Engineer: The target is a WGR domain-containing protein from Corallococcus: MSHFLANEALRSVVLYHPKPTEGWRYAVYTRKGGILDGRLLDSTPSTSFDEAQARMEQKLVELFGRPSTLRWEETSPGWWTGEALDGEA

The starting nanobody, numbered sequentially, is: QVQLVESGGGLVQAGDSLRLSCAASGRGFSDYYYGWFRQALGKEREFVAVIDSSGGRTYYTDSVKGRFTISRDNAKNTVYLQMNSLKPEDTAVYYCARLDDVWITSYGVESPDAYWGQGTQVTVSS

Analyst: Nothing here is measured; all structures and outcomes come from computational prediction.

Engineer: The first trial makes Y33G in the binder's CDR1 and D101L in CDR3. What happens?

Analyst: The pair is predicted to impair binding. Y33 rests against target D37 and hydrogen-bonds to it and R25; glycine does neither. Leucine gives up D101's hydrogen bond to target Y26 and salt bridge to K59. Either mutation could be responsible.

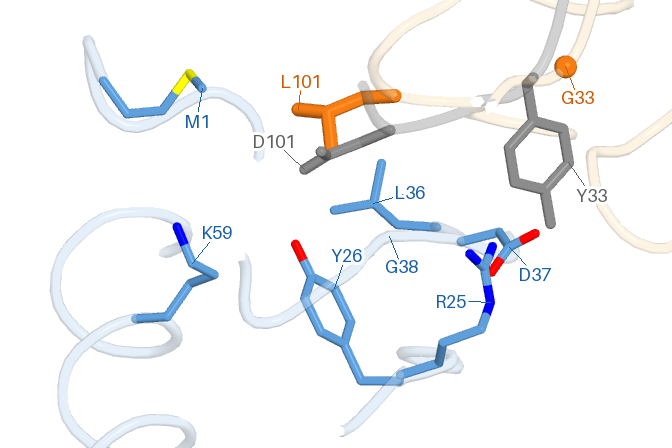
Y33G and D101L near target R25, Y26, D37 and K59, with old side chains gray, new ones orange and target residues blue. Throughout, dashed lines are the polar contacts of just the one model drawn; the discussion ignores those that don't recur across predictions.

Engineer: What about I104A, in CDR3?

Analyst: It is expected to reduce affinity. The backbone hydrogen bond to target I35 survives, but binder R57 loses its salt bridge to target D37. Perhaps isoleucine, a branched residue suited to strands, steadies the loop.

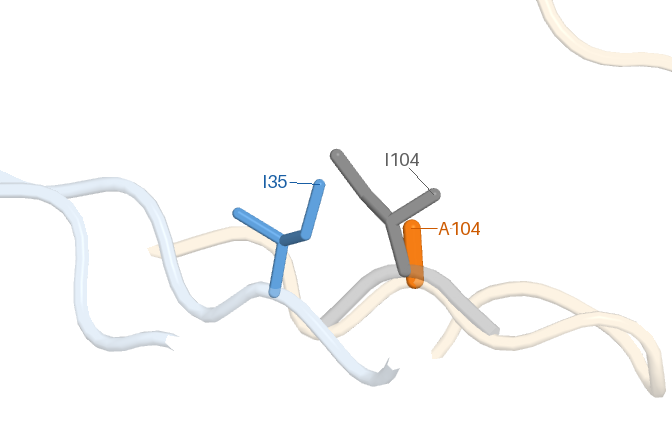
I104A beside target I35.

Engineer: And D31R in CDR1 with E110Y in CDR3?

Analyst: That is computed to be highly unfavorable, with no reliable placement of the binder. D31 grazes target R25 and R39, and E110 grazes F4. An added arginine might repel the target's, though that is conjecture.

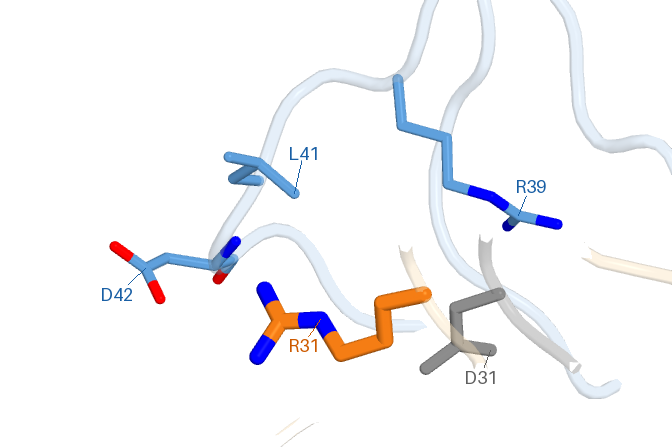
D31R near target R39, L41 and D42.

Engineer: How do D31Q and W103R fare?

Analyst: They are predicted to impair binding severely, leaving the complex uncertain. W103, in CDR3, nestles among target F4, L5, E8, T30, G34, I35 and L36. A charge probably suits that largely nonpolar patch poorly, but it isn't tested alone.

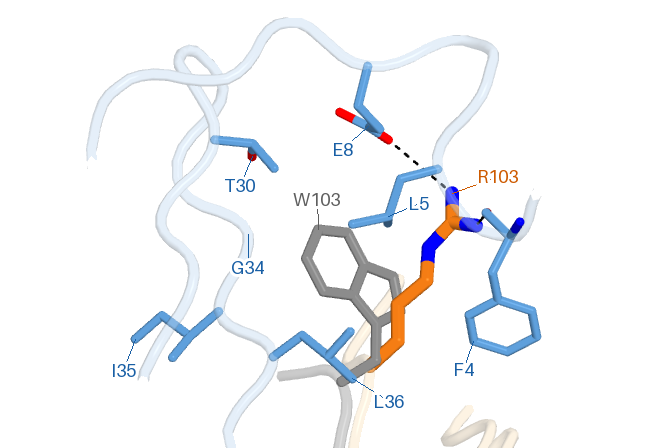
W103R among target F4, L5, I35 and L36.

Engineer: Take S53N in CDR2 with E110L.

Analyst: Affinity is expected to fall sharply, and no dependable binding arrangement emerges. S53 only skims target R25 and R39, and E110 skims F4, so the contacts don't explain it.

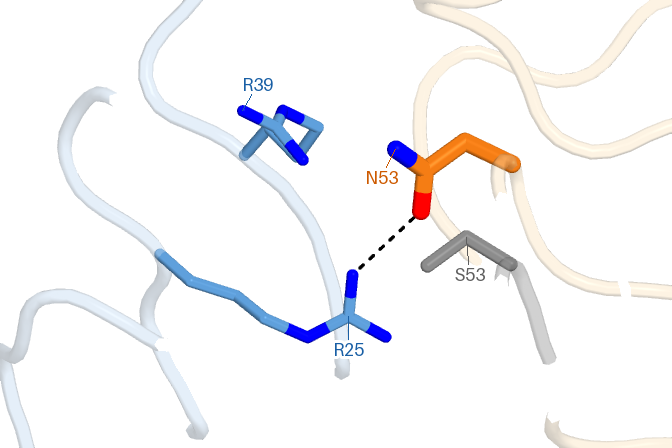
S53N near target R25 and R39.

Engineer: What do D31S and Y33F do?

Analyst: Predicted binding is essentially unchanged, so the working design stays. Serine still brushes target R39. Phenylalanine loses the hydrogen bonds to target R25 and D37 but stays against D37, suggesting the ring matters more than its hydroxyl.

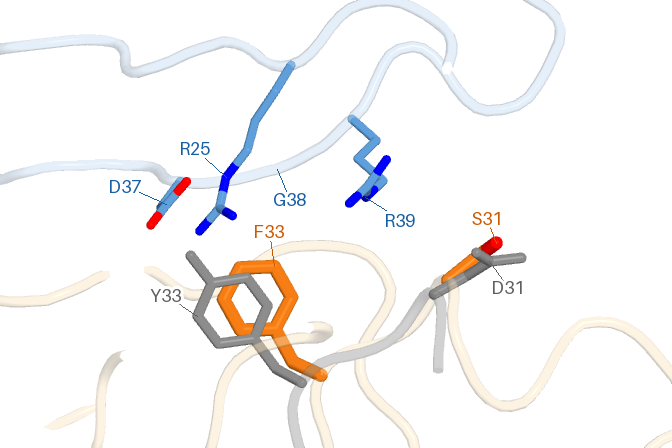
D31S and Y33F near target R25, D37 and R39.

Engineer: And D100Q with E110Y, both in CDR3?

Analyst: This trial is computed to be unfavorable. D100 lightly touches target D37, G38 and R39, whereas glutamine settles against L41. Tyrosine still only grazes target F4. The contacts offer no clear cause.

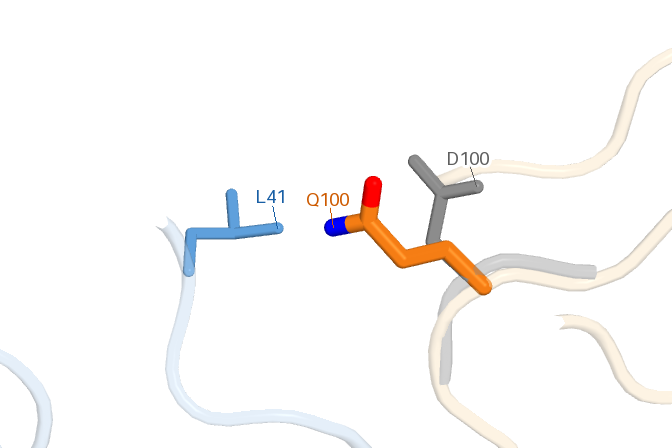
D100Q beside target L41.

Engineer: Suppose CDR3 takes V102M, W103I and I104Y.

Analyst: Binding is predicted to be badly impaired, with no trustworthy complex. V102 and I104 pair through their backbones with the target strand at D37 and I35, flanking the tryptophan. Replacing all three may disturb both that pairing and the nonpolar fit.

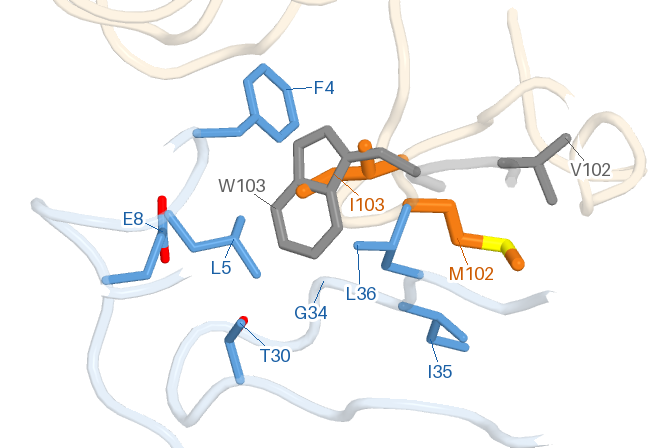
V102M and W103I near target F4, L5, I35 and L36.

Engineer: What of S53W and R57P in CDR2, plus V102F?

Analyst: Together they are expected to reduce affinity greatly, and the binder's position is unresolved. Proline cannot make R57's salt bridge to target D37, and the new rings may crowd the interface.

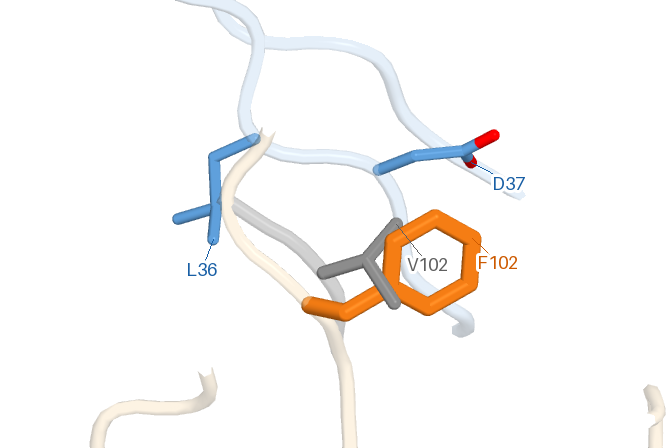
V102F beside target L36 and D37.

Engineer: How about D31Q, D101S and, in CDR3, T105P?

Analyst: The set is computed to be unfavorable. Glutamine gains contact with target L41 and hydrogen bonds to D42, but serine drops the links to Y26 and K59. Proline, like threonine, skims target G34. Extra hydrogen bonds evidently guarantee nothing.

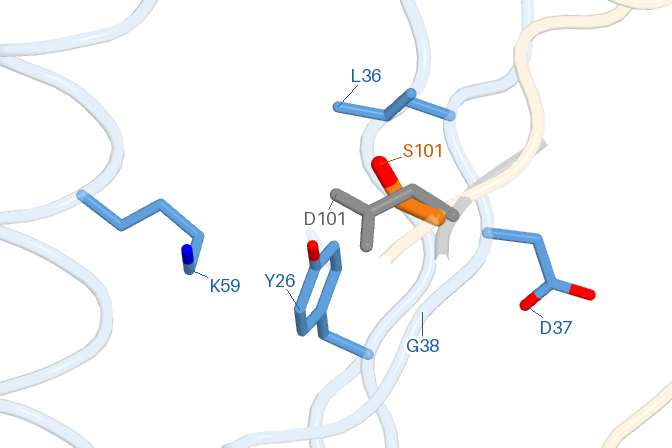
D101S near target Y26, L36 and K59.

Engineer: And Y34M in CDR1 with D100E?

Analyst: These are predicted to improve binding, and both enter the working design. Neither residue at 34 holds a target contact, glutamate adds just a faint touch on target L41, and binder R57 loses its salt bridge. The contacts leave the gain unexplained.

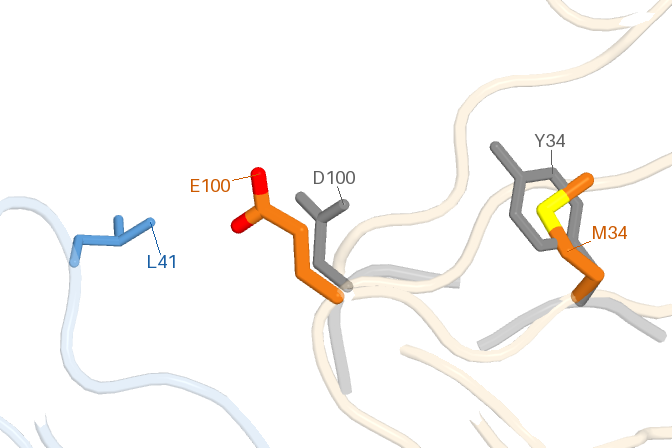
Y34M and D100E, with target L41.

Engineer: On that design, what do D31Q, Y32I and D101K give?

Analyst: They are expected to reduce affinity. Glutamine hydrogen-bonds to target R39, but isoleucine loses the hydrogen bond and close contact that CDR1's Y32 has there. Lysine forfeits the links to target Y26 and K59, and may repel the latter.

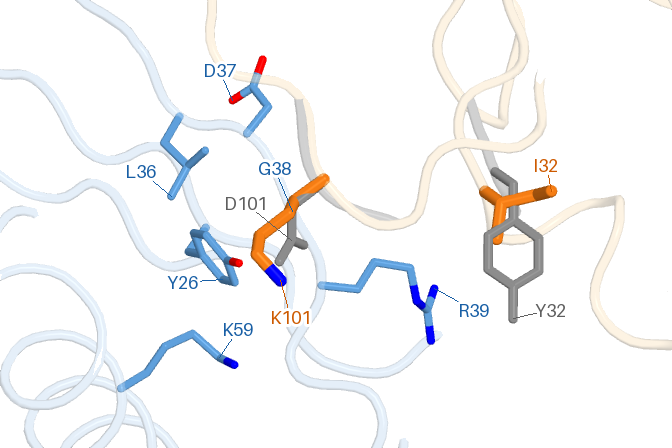
Y32I and D101K near target Y26, R39 and K59.

Engineer: What about D31L alone?

Analyst: It is computed to be favorable and is carried forward. In the working design, D31 has a backbone hydrogen bond to target R25 but sits near the like-charged E22. Leucine has neither and brushes R39, while binder Y32 gains contact with target L41. Relieved repulsion and better nonpolar contact may both help.

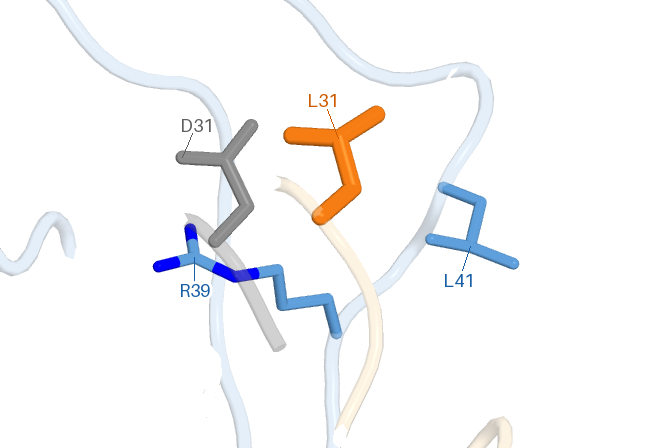
D31L near target R39 and L41.

Engineer: Now S53G and D101A, with S106D in CDR3?

Analyst: The trio is expected to enhance affinity and joins the working design. Alanine stays against target L36 without the Y26 and K59 links, so those appear dispensable here. Positions 53 and 106 make no lasting contact, but binder D52 gains a salt bridge to target R25. Glycine may let CDR2 adjust, though no mutation can be credited individually.

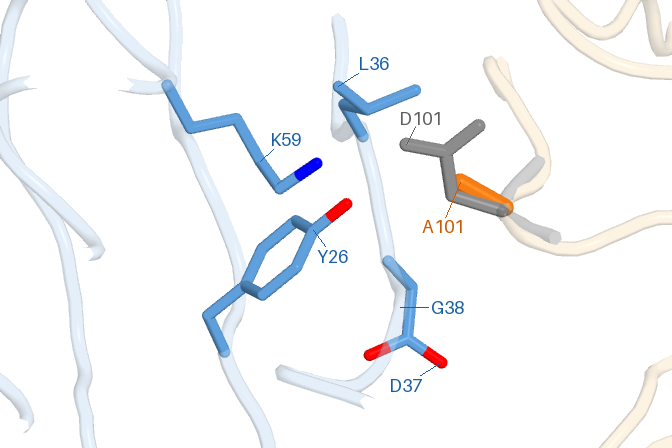
D101A near target Y26, L36 and K59.

Engineer: How does R57K do alongside S111L in CDR3?

Analyst: A large impairment of binding is predicted. The working design has regained R57's salt bridge to target D37, and lysine keeps it, while leucine grazes F4 as serine does. The contacts don't account for the drop.

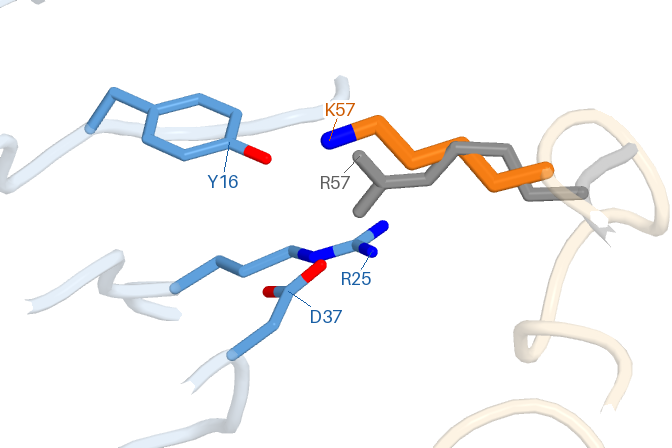
R57K near target Y16, R25 and D37.

Engineer: And L31R, E100P and S111L?

Analyst: They are computed to be strongly unfavorable. L31 now lies against target R39 and L41; arginine swaps the L41 packing for a hydrogen bond to its backbone. Proline loosens E100's contact with L41, position 111 still skims F4, and binder Y33 loses its bond to target R25. Poorer coverage of L41 may contribute.

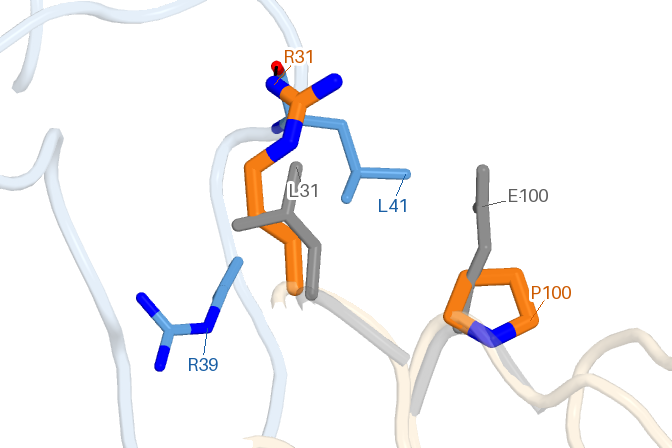
L31R and E100P near target R39 and L41.

Engineer: What comes of L31P with R57Y?

Analyst: Expect a steep reduction in affinity. Proline, which has no amide hydrogen, keeps contact with target L41 but loses L31's backbone hydrogen bond and packing with R39. Tyrosine leans on target R25 but cannot form the D37 salt bridge. Both losses are plausible causes.

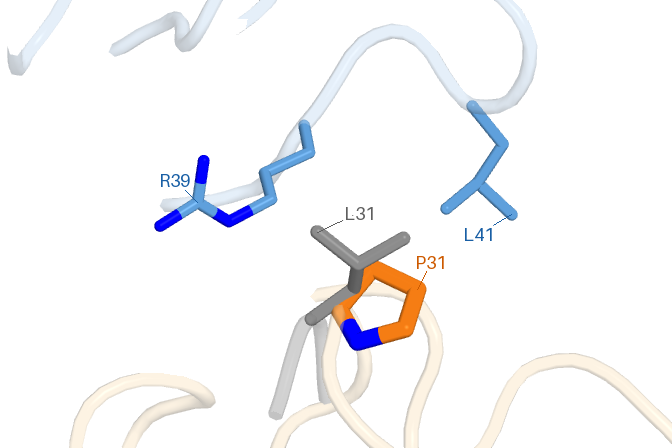
L31P near target R39 and L41.

Engineer: Consider L31A, Y33N and W103F.

Analyst: This combination is predicted to impair binding heavily. Alanine scarcely reaches target R39 and L41, and asparagine only grazes D37, without tyrosine's hydrogen bonds. Phenylalanine touches the same residues as tryptophan, though it may fill the space less well.

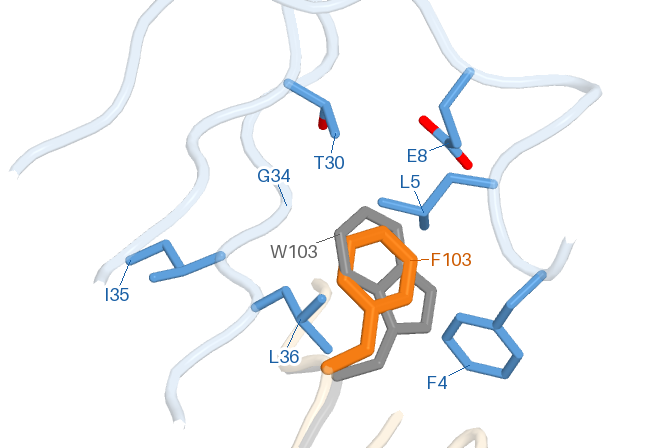
W103F among target F4, L5, I35 and L36.

Engineer: And Y33N with E100I and I104H?

Analyst: The result is computed to be very unfavorable. Isoleucine keeps the contact with target L41, and histidine retains the I35 backbone pairing while adding a hydrogen bond to D37. But asparagine loses Y33's contacts, and binder D52's salt bridge to target R25 disappears. Losing the ring is again a suspect.

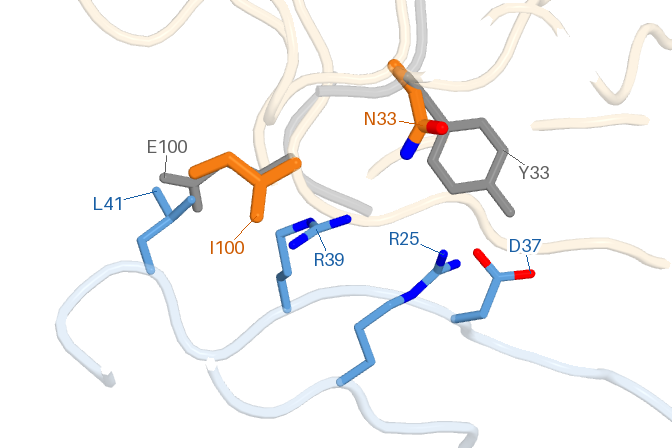
Y33N and E100I near target R25, D37, R39 and L41.

Engineer: Which design comes out best?

Analyst: The one carrying D31L, Y34M, S53G, D100E, D101A and S106D. It has a confidently modelled interface and is predicted to bind far better than the start: QVQLVESGGGLVQAGDSLRLSCAASGRGFSLYYMGWFRQALGKEREFVAVIDGSGGRTYYTDSVKGRFTISRDNAKNTVYLQMNSLKPEDTAVYYCARLEAVWITDYGVESPDAYWGQGTQVTVSS

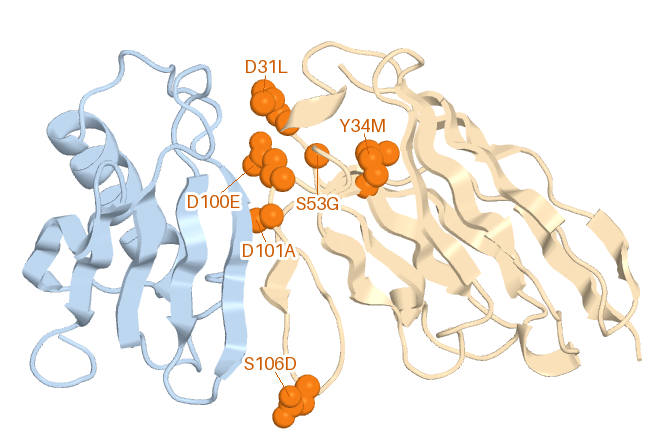
The final complex, with the target pale blue, the binder pale orange and mutated side chains as orange spheres.

Engineer: So what does this target want from a binder?

Analyst: The predictions favor a CDR3 that pairs with the target strand at I35 and D37 through branched V102 and I104, with a large aromatic, W103, filling the patch around target F4, L5 and L36. Binder P112 adds nonpolar contact there, and a small alanine suffices at 101.

In CDR1, they favor an aromatic ring at 33 against target D37, and leucine at 31 beside target R39 and L41, with binder Y32 and E100 also covering L41. In CDR2, the best design matches charges: binder D52 with target R25, and binder R57 with target D37.

They argue against shrinking I104 and, less certainly because these mutations come in groups, against replacing W103 or R57, removing the ring at 33, placing arginine or proline at 31, or putting bulky nonpolar residues at 110 or 111.